# Side-chain swaps in a minibinder for thioredoxin

The target was thioredoxin from Cytophagales.

Target sequence: MKPALKYSFIALAAAVGSAAIYLSLRDTPSTDSEVAMESVADSPASANDPNSVYLTLSDLKGNMVAMDTSKLTFINVWATWCGPCNAEMPSIQSLYERYRDNPKMAFYIVSDEAPATVQNFLQKKNYELPFYLLNGDYPGPLSGNAIPRTYMVRNGQVLAEQVGAVNWNDPQIFKFIDEQLAM

Starting binder: MEEVRVEIFDENLALLAVFPYPKEKIPDLVEALKEVSDGLSVFLLSDDGDSTYFPVKDPDYPEDFGL

Structure prediction before any mutation:
Amino acid sequence: MKPALKYSFIALAAAVGSAAIYLSLRDTPSTDSEVAMESVADSPASANDPNSVYLTLSDLKGNMVAMDTSKLTFINVWATWCGPCNAEMPSIQSLYERYRDNPKMAFYIVSDEAPATVQNFLQKKNYELPFYLLNGDYPGPLSGNAIPRTYMVRNGQVLAEQVGAVNWNDPQIFKFIDEQLAM
Amino acid sequence: MEEVRVEIFDENLALLAVFPYPKEKIPDLVEALKEVSDGLSVFLLSDDGDSTYFPVKDPDYPEDFGL
Repeated sequence: MKPALKYSFIALAAAVGSAAIYLSLRDTPSTDSEVAMESVADSPASANDPNSVYLTLSDLKGNMVAMDTSKLTFINVWATWCGPCNAEMPSIQSLYERYRDNPKMAFYIVSDEAPATVQNFLQKKNYELPFYLLNGDYPGPLSGNAIPRTYMVRNGQVLAEQVGAVNWNDPQIFKFIDEQLAM
Repeated sequence: MEEVRVEIFDENLALLAVFPYPKEKIPDLVEALKEVSDGLSVFLLSDDGDSTYFPVKDPDYPEDFGL
């Protein structure tokens, strides 16, 4: 077992190294240049947008939650079984700790799973994130099949969208958020 | 012999590999991954739906991987 396992790890190591180099080059140029801020700047006035964003949410105890749509809102769509969702969650926790006391910002960490499923997941974790459950469907601007997916929203409009896992504990993300909060 | 789903991520959270692996041998896998790169992380998902995620260097990771 040991010799065969050792050779298996060596082959995996070679594949990992090549993929890591390729993916590092991809991640650097695309995120900031595709930030939806430019798209939002070109949009018609938000008052005329028929696809305004509002989620019907409950907390893990089943209490309905009202969204304050005037806040800059971080919406993360995830599931307990989603590896990439789990991979980014520590950085979401760090981002939340940075902004949790800012009254202009809100976080919604949203799953469509049953309450017991999310509660069971959390029993072995030490996250202090605002977890919510979706009641009903995602609105059109937030519809999608991929998770994780994350939106920054204000006044019913999507300001930025990220599909796939990222490290949210990132100075360029802080800069974007700080600029939005200053507006 | 119980298997778990293993997902391996690089330091940029890109998914590098997905495969089943014997639960009892996960400690050996993690030791080998540490020798490959300090920046790797792992997601484990059991058939029962229990899961855990950790960087391979995390000194606070539970000995049983939380499964």

All structures and binding outcomes here were predicted by computation, and none was measured.

## The binder's loops and strand 4

The first step built N12->D with L67->I from the starting design, the initial reference. The variant was predicted to bind neither more strongly nor more weakly. The pose shifted and loop residue D12 gained packing against target M1, while I67 lost the light touch that leucine had made with target K124. Neither swap was kept.

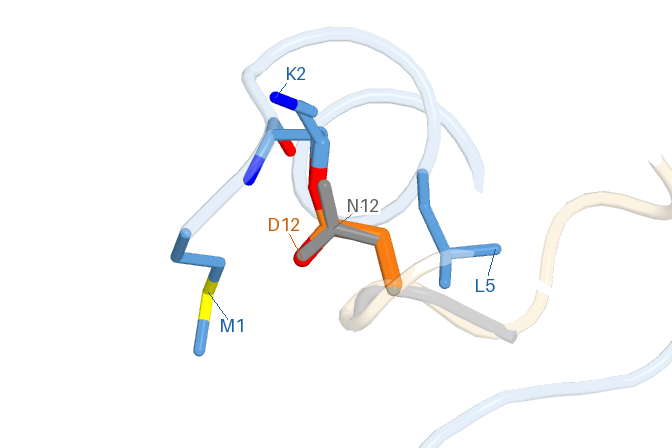
N12->D near target M1, K2 and L5, with the old side chain gray, the new one orange and target residues blue. Throughout, dashed lines are the polar contacts of just the one model drawn; the discussion ignores those that don't recur across predictions.

With A32->W and Y53->L, binding would probably have been severely compromised. No reliable pose emerged. On strand 4, Y53 had lain against target N86, A87 and P90, whereas A32 in helix 1 had no lasting contact. Removing a broad ring or adding a bulky one could each have been responsible.

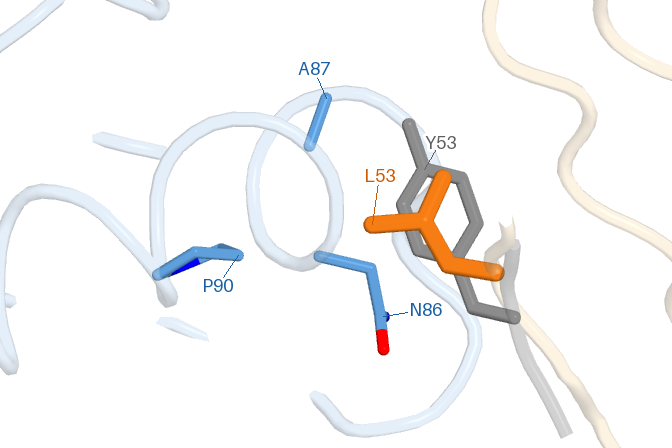
Y53->L beside target N86, A87 and P90.

L40->D with S51->N was predicted to be highly unfavorable, and the binder could not be placed with confidence. S51 had hydrogen-bonded through its backbone to target K125, so a larger side chain may have disturbed that close approach. Loop residue L40 had no regular contact, but a charge there might have unsettled the fold.

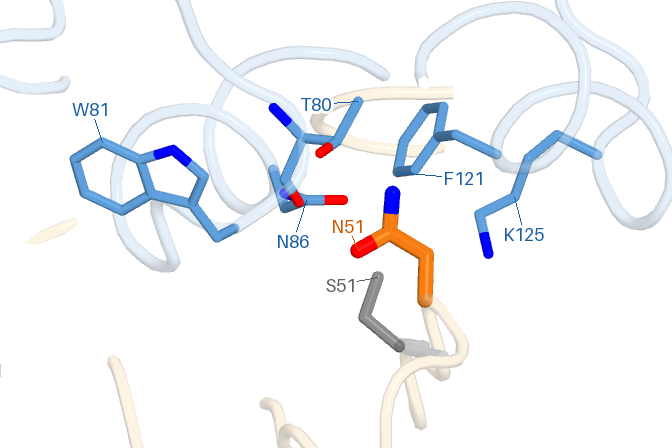
S51->N overlaid on the earlier pose, near target W81, N86 and K125.

The next variant carried D10->I, K25->Y and G66->Q, and was modelled as a far weaker binder. It had no dependable pose. Of the original residues, only G66 had even grazed the target, at K124, so the contacts did not explain the loss.

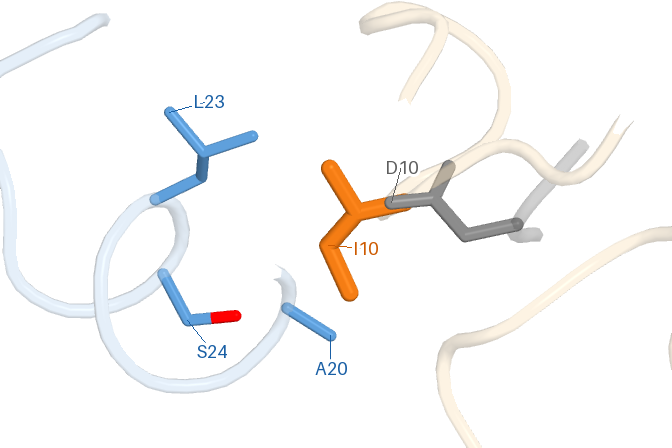
D10->I near target A20, L23 and S24.

## Strands 1 and 3

Swapping E7->Q, F43->I and F65->Y would probably have damaged binding badly. The complex became uncertain. On strand 3, F43 had covered target W81, C82, G83 and N86, a surface that branched isoleucine might fit less well than a flat ring. E7 had only brushed target G83 and P84, and F65 had no stable contact.

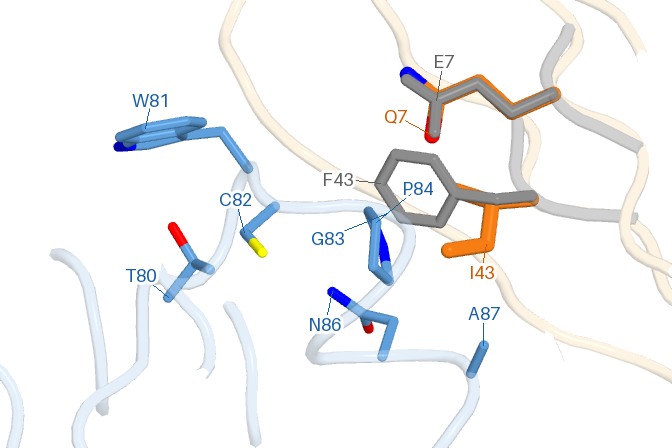
F43->I and E7->Q overlaid on the earlier pose, near target W81, C82, G83 and P84.

N12->H with F43->Y was computed to be strongly unfavorable. Again no convincing pose was found. Tyrosine retained the ring but added a hydroxyl, which may have lacked room or a partner on that surface. N12 had made no persistent contact, though its swap could not be cleared of blame.

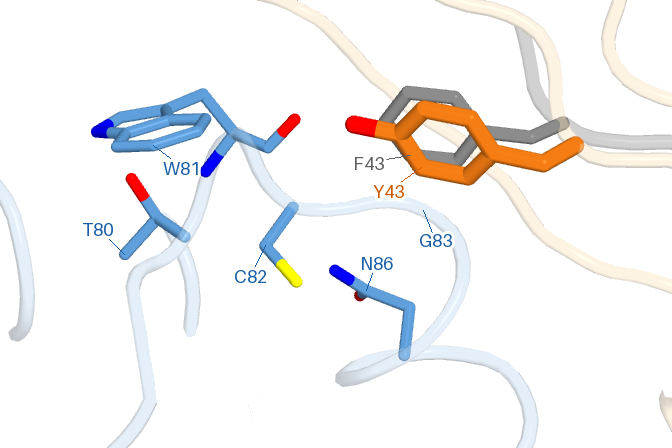
F43->Y beside target W81, C82, G83 and N86.

## Across the binder's sheet

V18->L, P20->S and S37->D were built into the reference together, giving a binder predicted to be stronger. The pose shifted, yet none of these positions held a consistent contact before or after, so the gain had no direct explanation. Positions 18 and 20 lay on strand 2 and position 37 in a loop. Replacing proline frees a backbone NH and might have helped the strand, but no swap was tested alone. This variant became the reference.

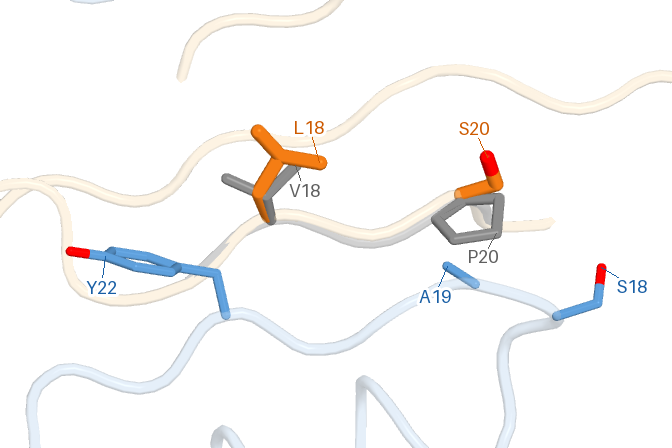
P20->S and V18->L near target S18, A19 and Y22.

With N12->Q and Y53->F, binding was expected to suffer greatly. Position 12 remained without a firm contact. F53 still packed against target N86 and A87 but no longer against P90, suggesting that tyrosine's hydroxyl extended the ring's reach or helped position it.

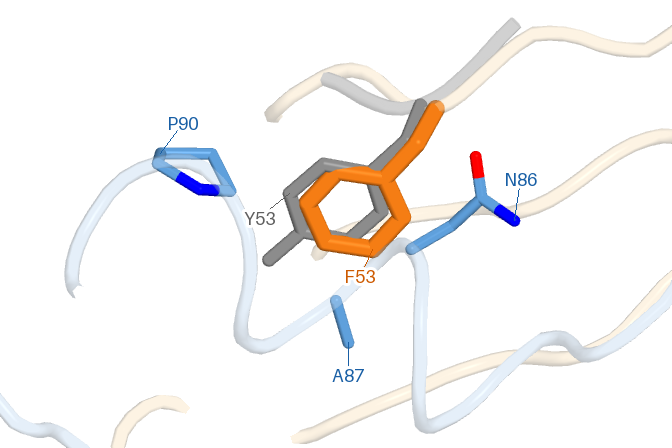
Y53->F beside target N86, A87 and P90.

E3->T, F9->H and L16->M were very unfavorable in the prediction, which gave no trustworthy pose. Binder F9, on strand 1, had rested on target G83, P84 and A87, a nonpolar patch probably less suited to polar histidine. L16 had only skimmed target Y22 and S24, and E3 had no settled contact.

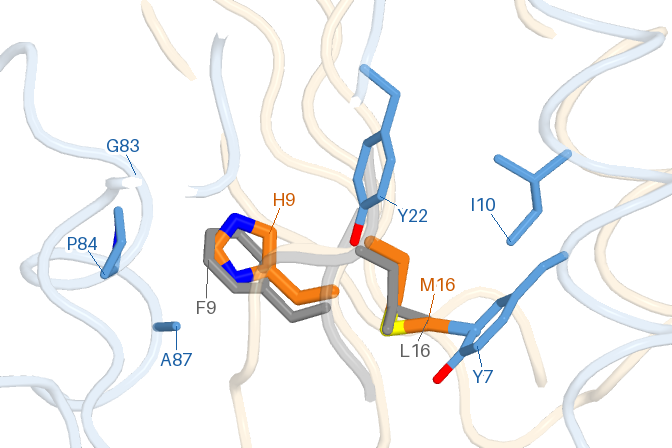
F9->H and L16->M near target Y22, G83, P84 and A87.

A variant combining F43->Y, T52->V and Y53->W was predicted to be much the weaker binder. Its placement was unresolved. Both rings lying against the target's W81 to P90 stretch had grown, so crowding was plausible. T52, which had lightly touched target K125, also lost its hydroxyl.

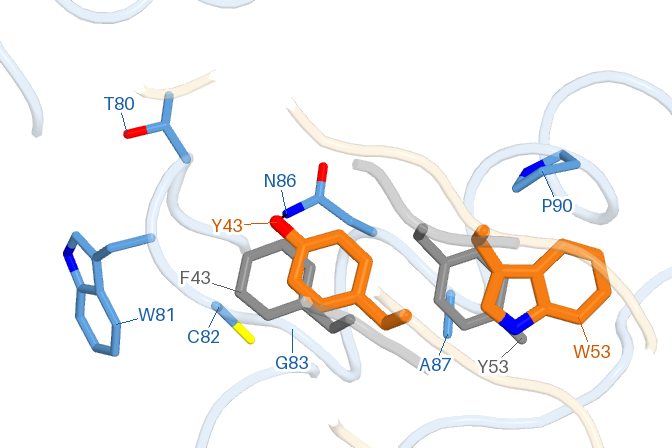
F43->Y and Y53->W near target W81, N86, A87 and P90.

E7->N, V36->I and S51->L would probably have impaired binding severely. No clear pose survived. E7 had been marginal to the interface, and V36 in helix 1 had no steady partner. Like asparagine earlier, leucine enlarged position 51, possibly obstructing its backbone hydrogen bond to target K125.

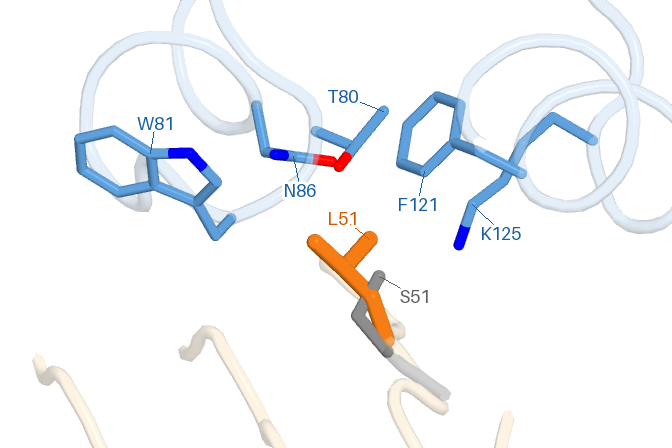
S51->L overlaid on the earlier pose, near target W81, N86 and K125.

F43->Y with D50->E was also predicted to be highly unfavorable, with no credible pose. D50 had formed a salt bridge with target K124, and glutamate kept the charge but lengthened its reach. F43->Y had now fared badly with different partners, which cast suspicion on it without isolating it.

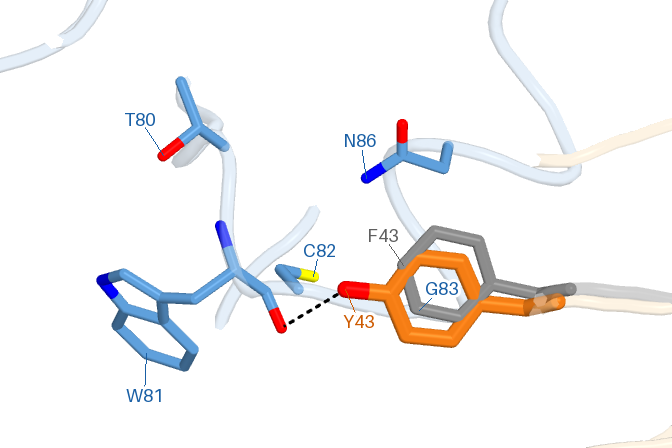
F43->Y near target T80, W81, C82 and G83.

## Strand 2 and its surroundings

The A17->F and L18->W variant came out as a far weaker binder in the model. The pose moved, A17's slight contact with target Y22 disappeared, and neither new ring found a lasting partner. Binder L13 also lost its packing on target A165. The added bulk may have displaced the binder without offering anything in return.

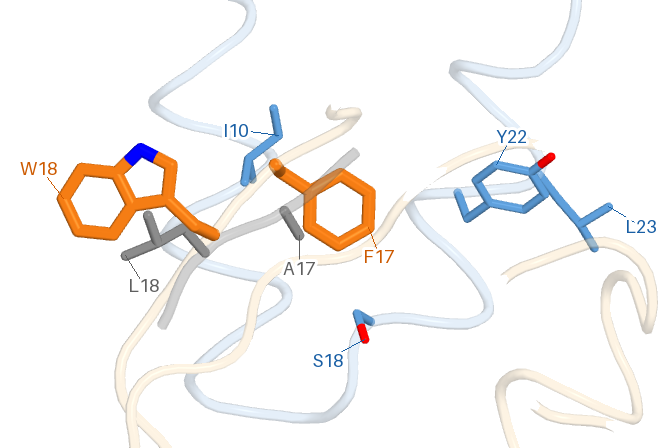
A17->F and L18->W near target I10, S18, Y22 and L23.

With A17->V, E35->Q and D50->N, binding would probably have been compromised. In a shifted pose, V17 packed against target I10, while position 35 in helix 1 still had no regular contact. Neutral N50 lost the salt bridge to target K124, which may have outweighed the new packing.

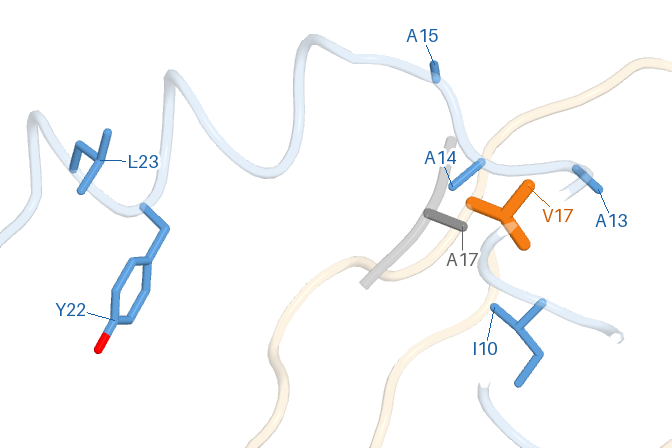
A17->V near target I10, A13, A14 and Y22.

T52->S with Y53->L, on strand 4, was computed to be unfavorable. S52 no longer brushed target K125, and L53 retained target A87 and P90 but lost N86. Although S51 gained a hydrogen bond to K125, F43 came away from target W81 and C82. The tyrosine may therefore have helped seat the neighboring strand as well.

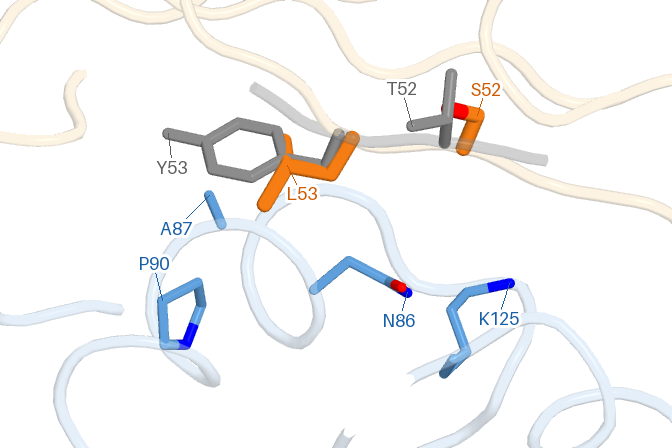
Y53->L and T52->S near target N86, A87, P90 and K125.

L18->F, F19->H and D37->Y produced a binder predicted to be far weaker. The pose shifted, with H19 trading a faint touch on target A20 for packing on A15, Y37 meeting target L23, and F18 finding no steady partner. Binder D10 and E11 formed salt bridges with target R26, and L16 packed on target Y22. These additions did not explain the decline, and showed that new contacts need not mean a better design.

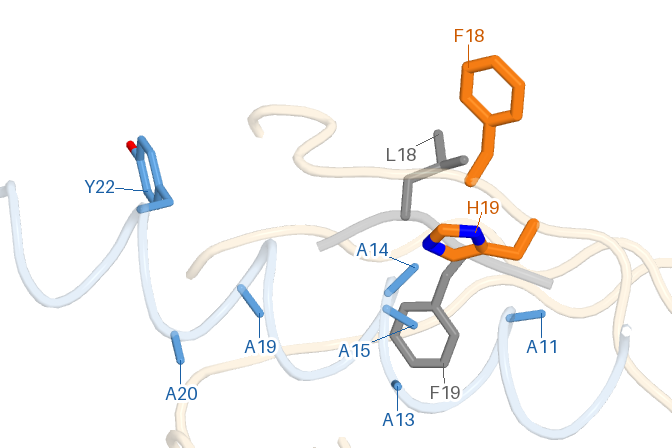
F19->H and L18->F near target A15, A19, A20 and Y22.

## Strand 1 and helix 1

With E7->D and D28->E, binding would probably have been improved. D7 grazed target G83 and P84 just as glutamate had, and position 28 in helix 1 had no stable contact either way, leaving the gain unexplained by contacts. Both swaps preserved charge, and glutamate generally suits helices better than aspartate, which may have helped. The pair was carried into the reference.

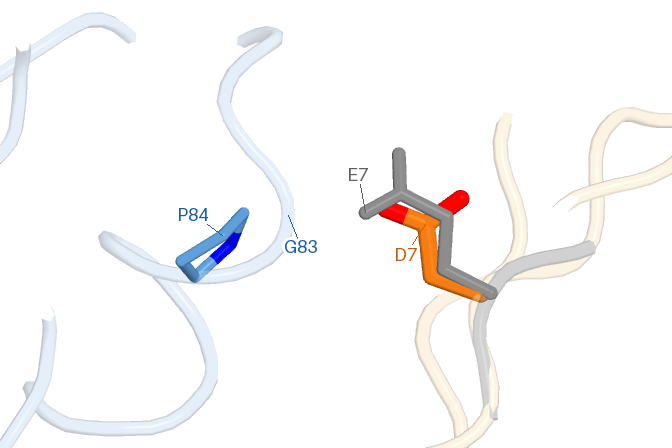
E7->D beside target G83 and P84.

E24->K with K57->M had essentially no predicted effect. Neither the helix position nor the loop position engaged the target consistently, before or after, which probably explained their tolerance of altered charge. The reference was retained.

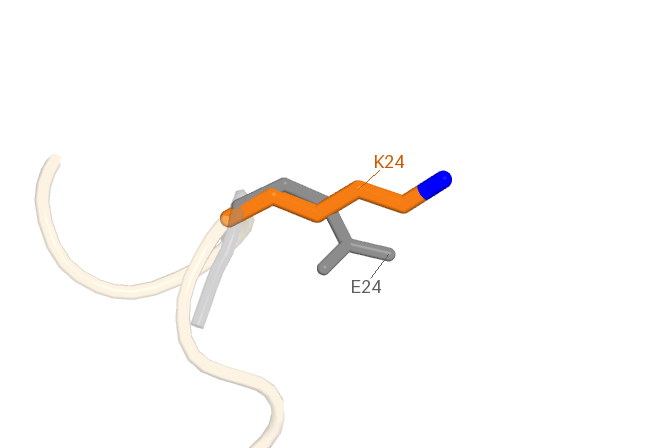
E24->K, with no target residue close enough to be drawn.

## The whole interface

The best design carried V18->L, P20->S, S37->D, E7->D and D28->E. It was predicted to bind far better than the starting design, with a confidently modelled interface.

Final binder: MEEVRVDIFDENLALLALFSYPKEKIPELVEALKEVDDGLSVFLLSDDGDSTYFPVKDPDYPEDFGL

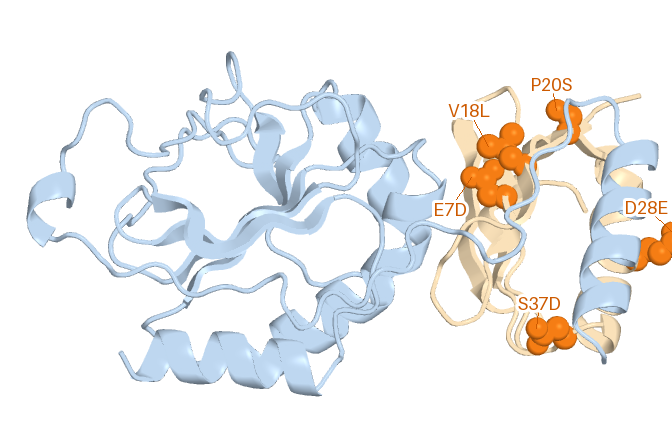
The final complex, with the target pale blue, the binder pale orange and side chains that differ from the start as orange spheres.

The predictions favored keeping the binder's original core contacts. These were phenylalanine at 9 on target G83, P84 and A87, phenylalanine at 43 on target W81, C82, G83 and N86, and tyrosine at 53 on target N86, A87 and P90. Leucines at 13 and 45 added nonpolar packing, and R5 hydrogen-bonded to the backbone of target W81. On strand 4, the models preferred a short acid at 50 for target K124 and a small serine at 51, whose backbone bonded to target K125.

The final model also engaged the target's N-terminal segment. Binder L16 and S20 made backbone hydrogen bonds with target S24 and S18, respectively, while binder F19 and Y21 packed along target A13 to G17. Nonpolar A32, L33 and V36 met target F9, and D37 formed a salt bridge with target K6. The S20 and D37 contacts had not been steady when those swaps were introduced, so they could not be credited with that gain.

The predictions argued against replacing the rings at 9, 43 and 53, even with close relatives, and against enlarging 51, altering D50 or putting aromatic bulk at 17 and 18. Because swaps always came in groups, these cautions remained inferences. What the predictions favored was modest change around an intact aromatic core.